A binder for this site on Xylella fastidiosa ribosomal protein uL23 must cover a patch of nonpolar side chains, spread over helices, strands and loops, without stranding the charged groups and backbone atoms among them. Every structure and binding effect described here is inferred by computation, and none is measured.

Target sequence: MNSSCEKIFGVLRSPRVSEKSSRLQEISNVYVFEVSSDATKIDVKNAVERLFDVKVGVVRVLNVKGKSKSFRNRGGSRSGWRKAYVRLIDGQSIDVASSV

Starting nanobody: DVQLVESGGGLVQPGGSLRLSCAASGRPLPILMTGWFRQAPGKAREFVVAINSKGKTYDAVSLEGRFTISRDNAKNTVYLQINSLRPEDTAVYYCASVTLVYDPDTGALRIRTYWGQGTLVTVSS

Backbone model:
């Protein structure tokens, strides 16, 4: 309990809003997030449930490889990042776009 | 960006009580969760308690319910009430917020965690 509460403050990094993620929300009630590199399925479930006050059914996590290619006149490359697919229980929703 | 300013720390005797404040400013988007952490000298920072946007609270079990979080939406302020203070509660107390923000360059929505600078609580026997 204590460590899962602590992780709430660092697990979710970005909601991934794209054409693909919007379709997943509509069809499957699945939300996509960028998450911390050490996030587990349990960490993500707890963070989403607590931050958005929803019930989560399924979480899947995977690592996305970083790009090694540099643009001209730019140094470095981006590190990989971790993606989470979060399916909510029916009747639940997250409204990240209308919070203004 | 969100700016968090803690206040209310000070010197108290064991068995006393103290109320800390965390004032938030500079926000167009909702704060999803605000919480309190503490760090004693030479120790890792540890979670104390948090409150989400719906008012639901989460606390560290090891603290035996002596720490109560509350929120005043009119003042954009979150409070930490500390009761039955013990010398081991001596620490710098930090508030933190998980907040939605828009990236100013791309307009993309981000989840960011902001931290205050901390307020010192000293409990002397």
């Amino acid at each position: 309990m204590n460590s899962s509460c602590e992780k709430i403050f660092g697990v979710l990094r970005s909601p991934r809003v794209s054409e693909k993620s919007s379709r997943l929300q509509e069809i499957s009630n699945v939300y996509v997030f960028e998450v911390s590199s050490d996030a587990t399925k349990i960490d993500v479930k707890n963070a989403v449930e607590r931050l958005f006050d929803v019930k989560v059914g399924v979480v899947r996590v995977l690592n996305v490889k970083g790009k090694s290619k540099s643009f001209r006149n730019r140094g470095g490359s981006r590190s990989g990042w971790r993606k989470a697919y979060v399916r909510l229980i029916d009747g639940q929703s997250i409204d990240v776009a209308s919070s203004v | 960006d969100v700016q968090l300013v803690e206040s209310g720390g000070g010197l108290v005797q064991p068995g006393g009580s103290l109320r800390l404040s965390c004032a938030a400013s500079g926000r167009p988007l909702p704060i999803l969760m605000t919480g309190w952490f503490r760090q004693a000298p030479g120790k890792a920072r540890e979670f104390v308690v948090a409150i989400n946007s719906k008012g639901k609270t989460y606390d560290a079990v090891s603290l035996e319910g002596r720490f109560t979080i509350s929120r005043d939406n009119a003042k954009n302020t979150v409070y930490l009430q500390i009761n039955s203070l013990r010398p081991e509660d001596t620490a710098v107390y930090y508030c933190a917020s998980v907040t939605l923000v828009y990236d100013p360059d791309t307009g993309a929505l981000r989840i960011r965690t902001y931290w205050g600078q901390g307020t010192l609580v000293t409990v002397s026997s």

Numbering is sequential along each chain, with no antibody scheme, and all swaps are in the binder. At the start, the binder's framework and three binding loops (CDR1 to CDR3) surround target F9. CDR1 and CDR2 meet target R50 to D53, while CDR3 runs along the target strand at R13 to P15.

## Trial 1: CDR2 and CDR3

The swaps are Y to R at position 58, Y to H at 102 and T to V at 113. Computed binding goes down from the starting design. R58 puts a positive charge beside target R50, H102 loses touch with target V100, and V113 lacks the hydroxyl to keep a hydrogen bond with the target's F9 backbone. Any of these could contribute.

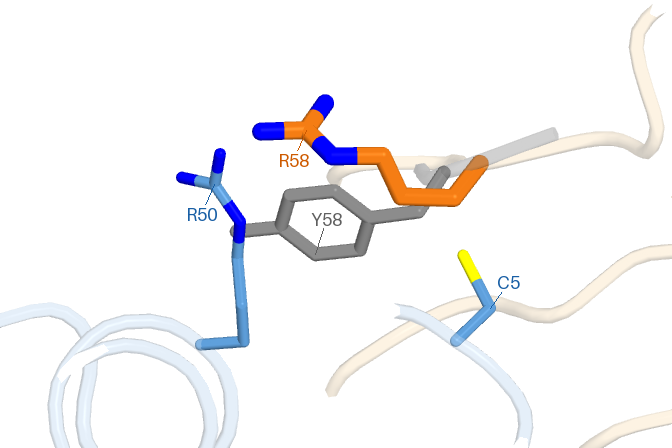
Y to R at 58 near target C5 and R50, with the old side chain gray, the new one orange and target residues blue. In every panel, a dashed line is a polar contact in that particular model; the text goes by what most predictions agree on, which may be fewer bonds.

## Trial 2: positions 100 and 113

With L to I at position 100 and T to Y at 113, both in CDR3, computed binding goes up. Y113 lies against target F9 and G10, and hydrogen-bonds to the backbone of L12 where threonine reached that of F9. I100 only grazes the target, so tyrosine's ring and longer reach are the likelier cause. Both swaps enter the running best.

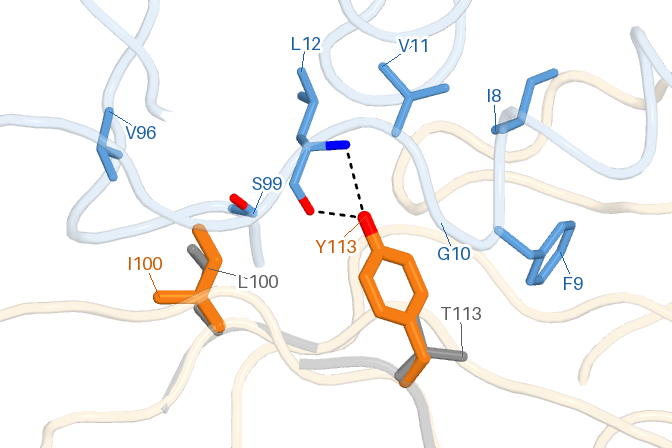
T to Y at 113 and L to I at 100, with target F9, G10, L12 and V96.

## Trial 3: along CDR3

V to I at position 98, L to F at 109 and Y to D at 113 send computed binding down. I98 adds target I8, and F109 keeps leucine's partners. D113 bonds to the target's G10 backbone but gives up the ring contacts and the L12 bond, probably the main cost.

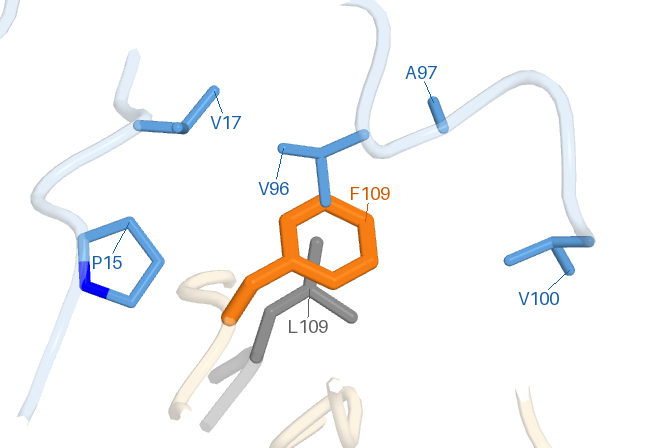
L to F at 109, with target P15, V96 and A97.

## Trial 4: CDR1

Here P goes to L at position 30 and G to W at 35, and computed binding goes down. L30 loses proline's contact with target S99. W35 reaches target I8 and F9, but binder M33, A50 and V98 all lose F9, suggesting that the large ring displaces existing packing.

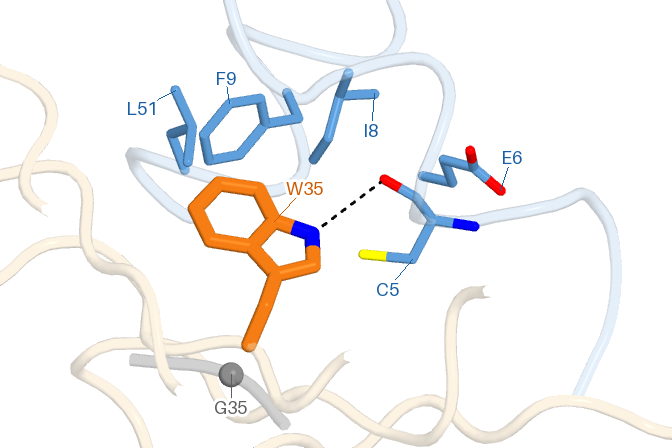
G to W at 35, with target I8, F9 and L51.

## Trial 5: CDR2

After S to H at position 53 and Y to W at 58, computed binding stays about level. H53 gains a hydrogen bond to the target's L51 backbone, with no evident net benefit. W58 rests against target R50 as tyrosine does, so either ring seems acceptable. Neither swap is kept.

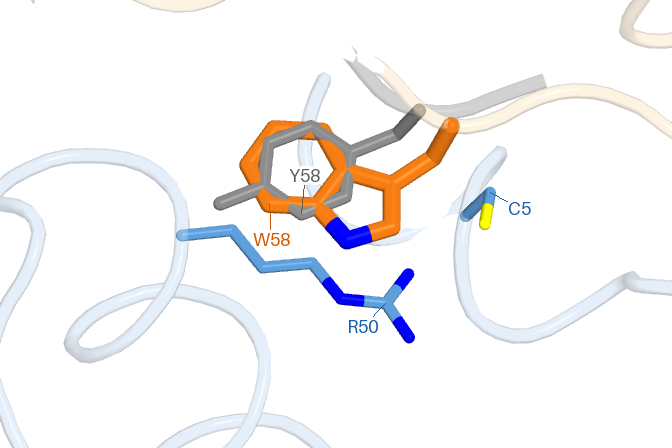
Y to W at 58, with target C5 and R50.

## Trial 6: positions 98, 109 and 113

This trial combines V to T at position 98, L to D at 109 and Y to T at 113. Computed binding goes down. D109 makes hydrogen bonds with target S14 and S98 but leaves V96. T98 loses target F9, and T113 trades the L12 backbone bond for one to F9. The new polar contacts apparently cannot repay these losses.

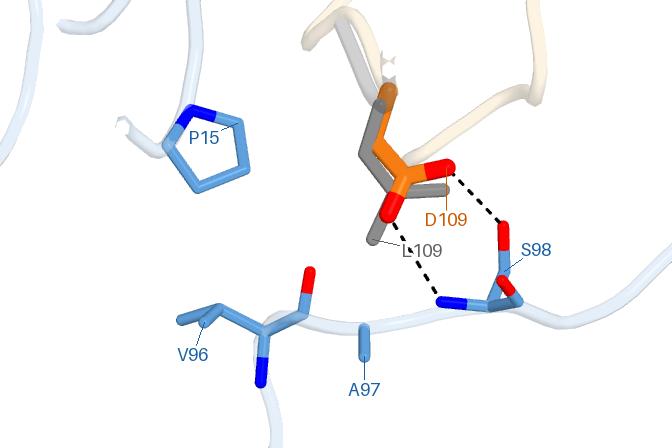
L to D at 109, with target P15, V96 and S98.

## Trial 7: positions 96, 111 and 113

A to T at position 96, I to W at 111 and Y to L at 113 take computed binding sharply down. T96 still meets target F9. W111 reaches target F52 but loses the backbone-to-backbone hydrogen bond with R13, while L113 loses the bond to L12. Tryptophan may be too bulky to let CDR3 lie close along the strand.

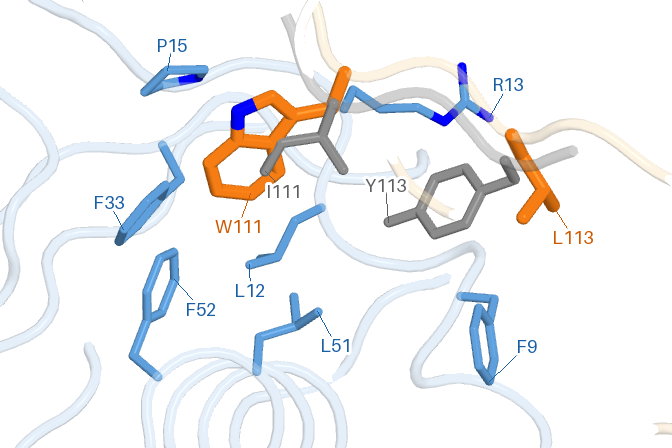
I to W at 111 and Y to L at 113, with target F9, L12, R13 and F52.

## Trial 8: positions 53, 110 and 111

The swaps are S to N at position 53, R to W at 110 and I to D at 111. Computed binding goes far down, and no reliable complex emerges to show new contacts. The old residues at 53 and 110 contribute little contact, so suspicion falls on placing a charge where I111 meets nonpolar target L12 and P15.

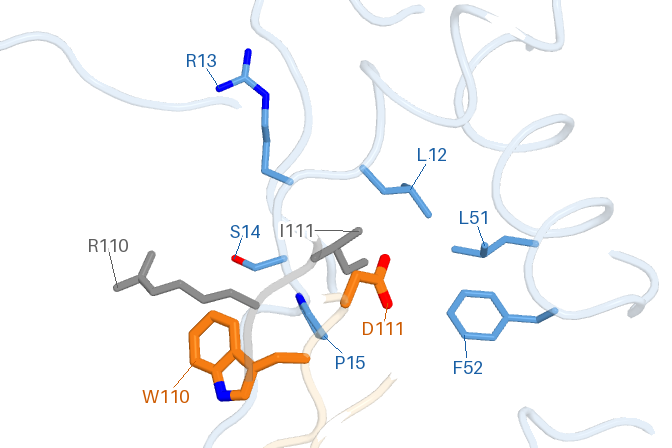
I to D at 111 and R to W at 110, with target L12, R13 and P15.

## Trial 9: positions 52, 111 and 113

With N to V at position 52, I to M at 111 and Y to G at 113, computed binding goes steeply down. The binder cannot be placed with confidence. Valine lacks the amide with which N52 can bond to the target's R50 backbone, and glycine removes the tyrosine side chain entirely, so methionine's own effect is unknown.

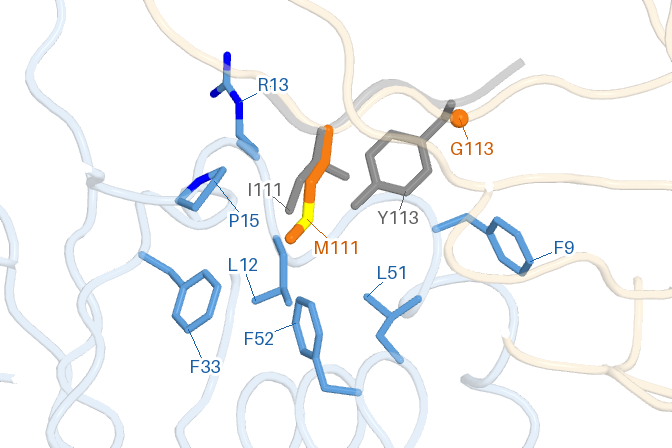
I to M at 111 and Y to G at 113, with target F9, L12 and R13.

## Trial 10: positions 54, 109 and 111

K to V at position 54, L to F at 109 and I to F at 111 send computed binding up. F111 keeps the backbone bond with target R13 and adds S14, F33 and F52 to its neighbors; its flat ring seems to fill this nonpolar hollow better. F109 adds target A97. V54 stays beside target D53, which binder K56 now also touches. All three swaps join the running best, their separate shares unresolved.

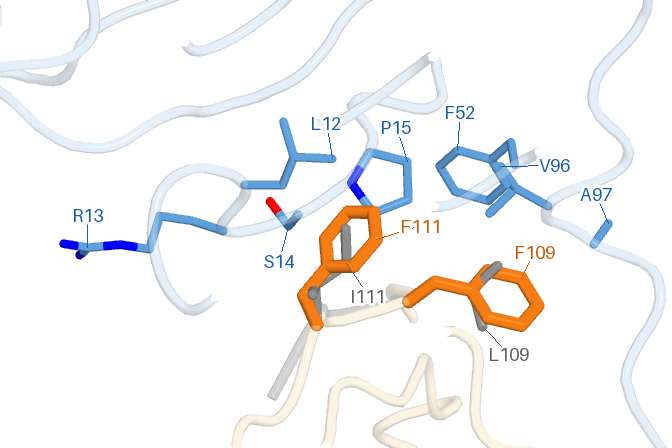
I to F at 111 and L to F at 109, with target L12, R13, P15, F52 and A97.

## Trial 11: positions 98 and 111

Changing V to M at position 98 and F to I at 111 drives computed binding far down. I111 loses target S14, F33 and F52, along with the R13 backbone bond. M98 exchanges target F9 for I8, and binder I100 and F109 both leave target P15. The loosening appears to spread through CDR3.

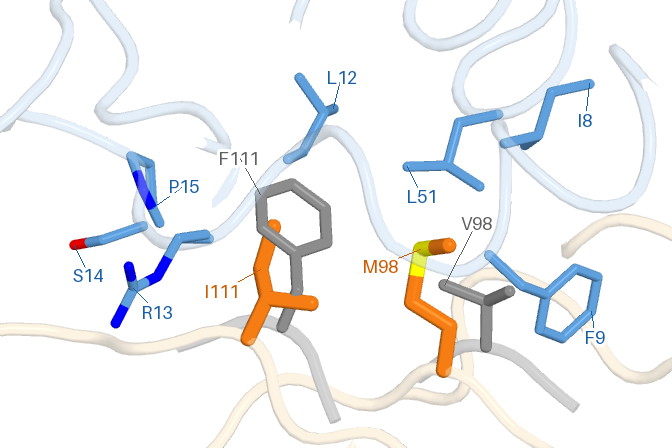
F to I at 111 and V to M at 98, with target I8, F9, R13 and P15.

## Trial 12: positions 35, 54 and 98

The swaps are G to V at position 35, V to S at 54 and V to I at 98. Computed binding goes down. S54 hydrogen-bonds to target D53, and I98 keeps valine's partners. V35 meets target F9, but the binder shifts and its M33 and A50 lose that ring. As with tryptophan, a side chain at 35 seems to crowd the space around F9.

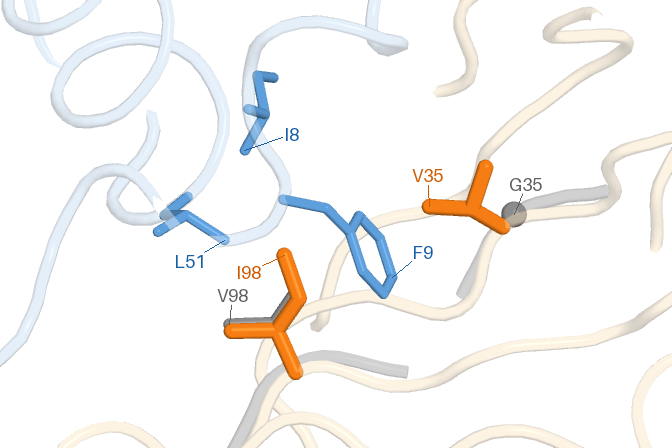
V to I at 98 and G to V at 35, with target I8, F9 and L51.

## Trial 13: positions 110 and 113

R to K at position 110 and Y to D at 113 bring computed binding down. K110 keeps both the charge and the glancing contacts of arginine, which points to 113 as the cause. Aspartate bonds to the target's G10 backbone but replaces neither the ring against F9 nor the bond to L12.

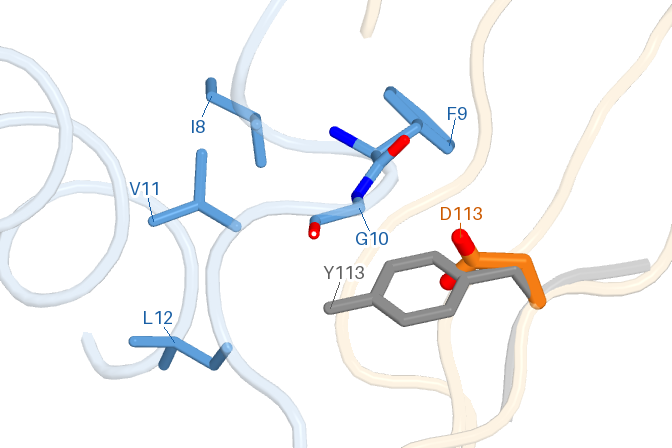
Y to D at 113, with target F9, G10 and L12.

## Trial 14: positions 109 and 113

Computed binding goes down with F to T at position 109 and Y to D at 113. The smaller T109 holds target P15 but loses V96 and A97, and D113 only skims target F9 and G10. Both swaps remove a ring from nonpolar surface, so the cost may be shared.

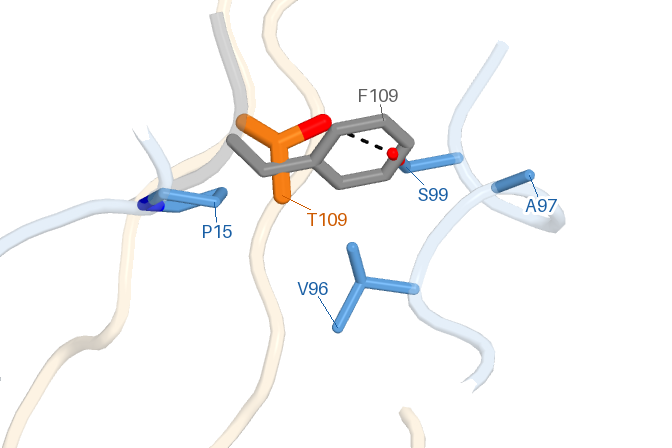
F to T at 109, with target P15, V96 and A97.

## Trial 15: positions 28, 30 and 100

With P to T at position 28, P to R at 30 and I to L at 100, computed binding goes up. R30 retains contact with target V100 and adds a hydrogen bond to the D95 backbone, the likeliest gain from its long, donor-rich side chain. T28 stays clear of the target, and L100 keeps target P15 and V96, though binder F109 loses V96. The running best takes all three swaps.

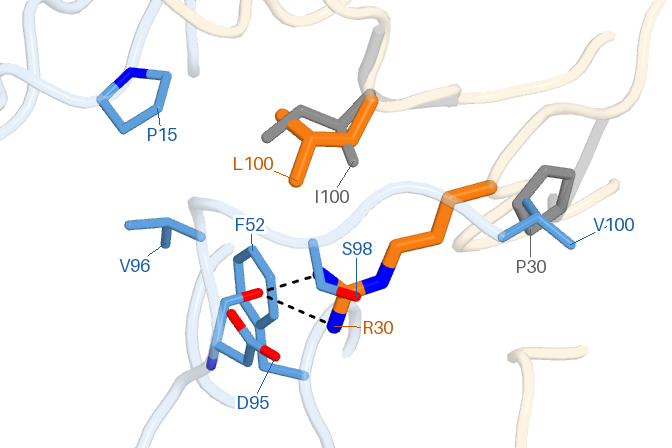
I to L at 100 and P to R at 30, with target P15, D95, V96 and V100.

## Trial 16: positions 30, 109 and 111

R to P at position 30, F to L at 109 and F to I at 111 send computed binding far down. P30 loses target D95 and V100, and L109 retains only P15. I111 keeps the backbone bond with target R13 but loses S14, F33 and F52, so that bond alone seems insufficient.

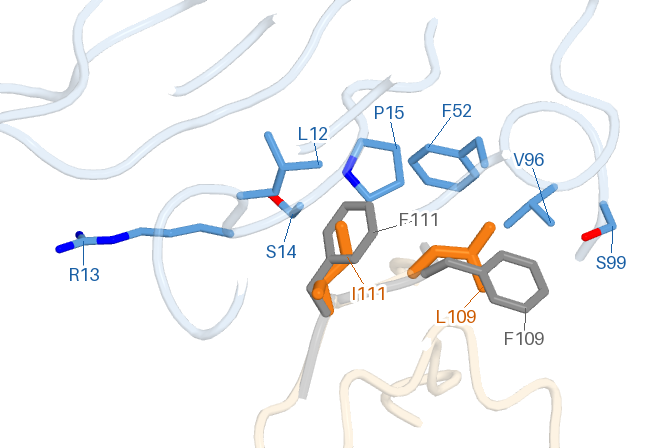
F to I at 111 and F to L at 109, with target R13, P15, F52 and S99.

## Trial 17: positions 30, 32 and 111

The swaps are R to Q at position 30, L to D at 32 and F to N at 111. Computed binding goes sharply down, leaving no trustworthy arrangement to inspect. L32 covers target L51 and F52 in the running best, and F111 also meets F52. Polar replacements would plausibly pay to shed water there and gain little back.

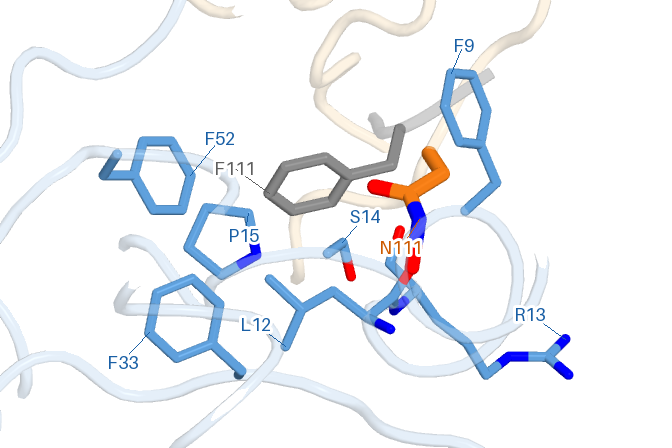
F to N at 111, with target L12, P15, F33 and F52.

## Trial 18: positions 30, 111 and 113

After R to P at position 30, F to I at 111 and Y to T at 113, computed binding is far down. P30 touches target S99 but loses the D95 bond, I111 falls short of target F33 and F52, and T113 bonds to the target's F9 backbone instead of L12. Shorter side chains appear to cost reach at each site.

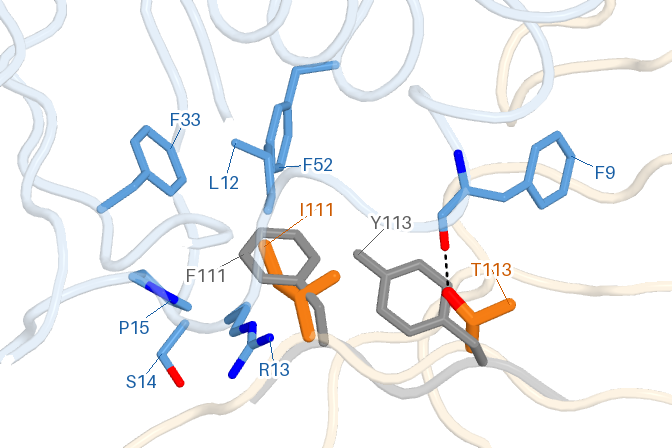
F to I at 111 and Y to T at 113, with target F9, L12, F33 and F52.

## Trial 19: positions 29, 32 and 113

L to Q at position 29, L to F at 32 and Y to H at 113 take computed binding steeply down. Position 29 stays off the target, and F32 loses target L51. H113 still covers target F9 and G10 but bonds to the F9 backbone instead of L12. Binder R30 also loses its D95 bond, and binder R110 approaches the like-charged target R13. These scattered changes single out no one swap.

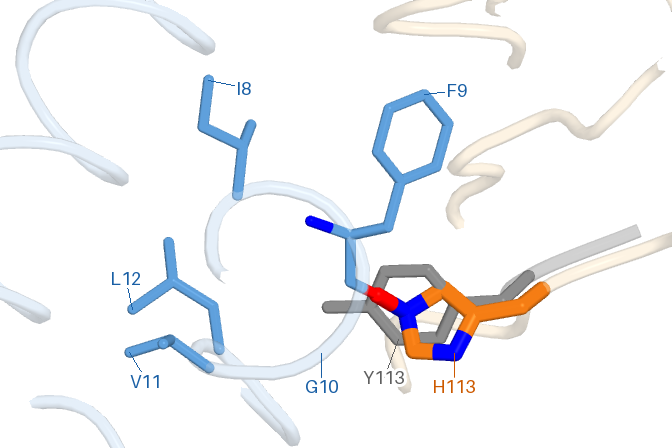
Y to H at 113, with target F9, G10 and L12.

## What this target wants

The best design overall comes from trial 15. It carries T28, R30, V54, F109, F111 and Y113, with position 100 back at leucine. Its modelled interface is confident, and its computed binding is far above that of the start.

Final sequence: DVQLVESGGGLVQPGGSLRLSCAASGRTLRILMTGWFRQAPGKAREFVVAINSVGKTYDAVSLEGRFTISRDNAKNTVYLQINSLRPEDTAVYYCASVTLVYDPDTGAFRFRYYWGQGTLVTVSS

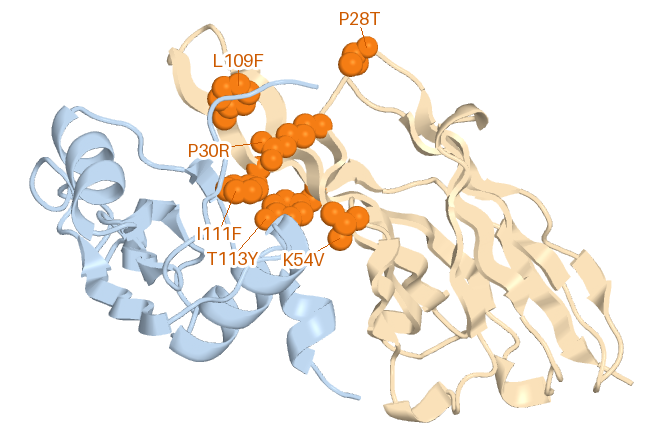
The final complex, with the target pale blue, the binder pale orange and side chains that differ from the start as orange spheres.

The predictions favor an aromatic CDR3 along the target strand, although no trial tests a swap alone. Binder position 111 does best with phenylalanine, which reaches target F33 and F52 while preserving the backbone bond with R13. Position 113 favors tyrosine, the only residue tried there that both covers target F9 and bonds to the L12 backbone. F109 and L100 supply nonpolar cover for target P15.

Around target F9, the models favor keeping binder M33, F37, A50, A96 and V98, with glycine at 35 leaving room. L32 covers target L51 and F52. At the rim, binder R30 and N52 bond to the target backbone, K56 forms a salt bridge with target D53, and a ring at 58 lies against target R50.

The predictions discourage polar residues at 32 or 111, tryptophan or smaller side chains at 111, added bulk at 35, a positive charge at 58, and new hydrogen bonds bought at the expense of nonpolar packing.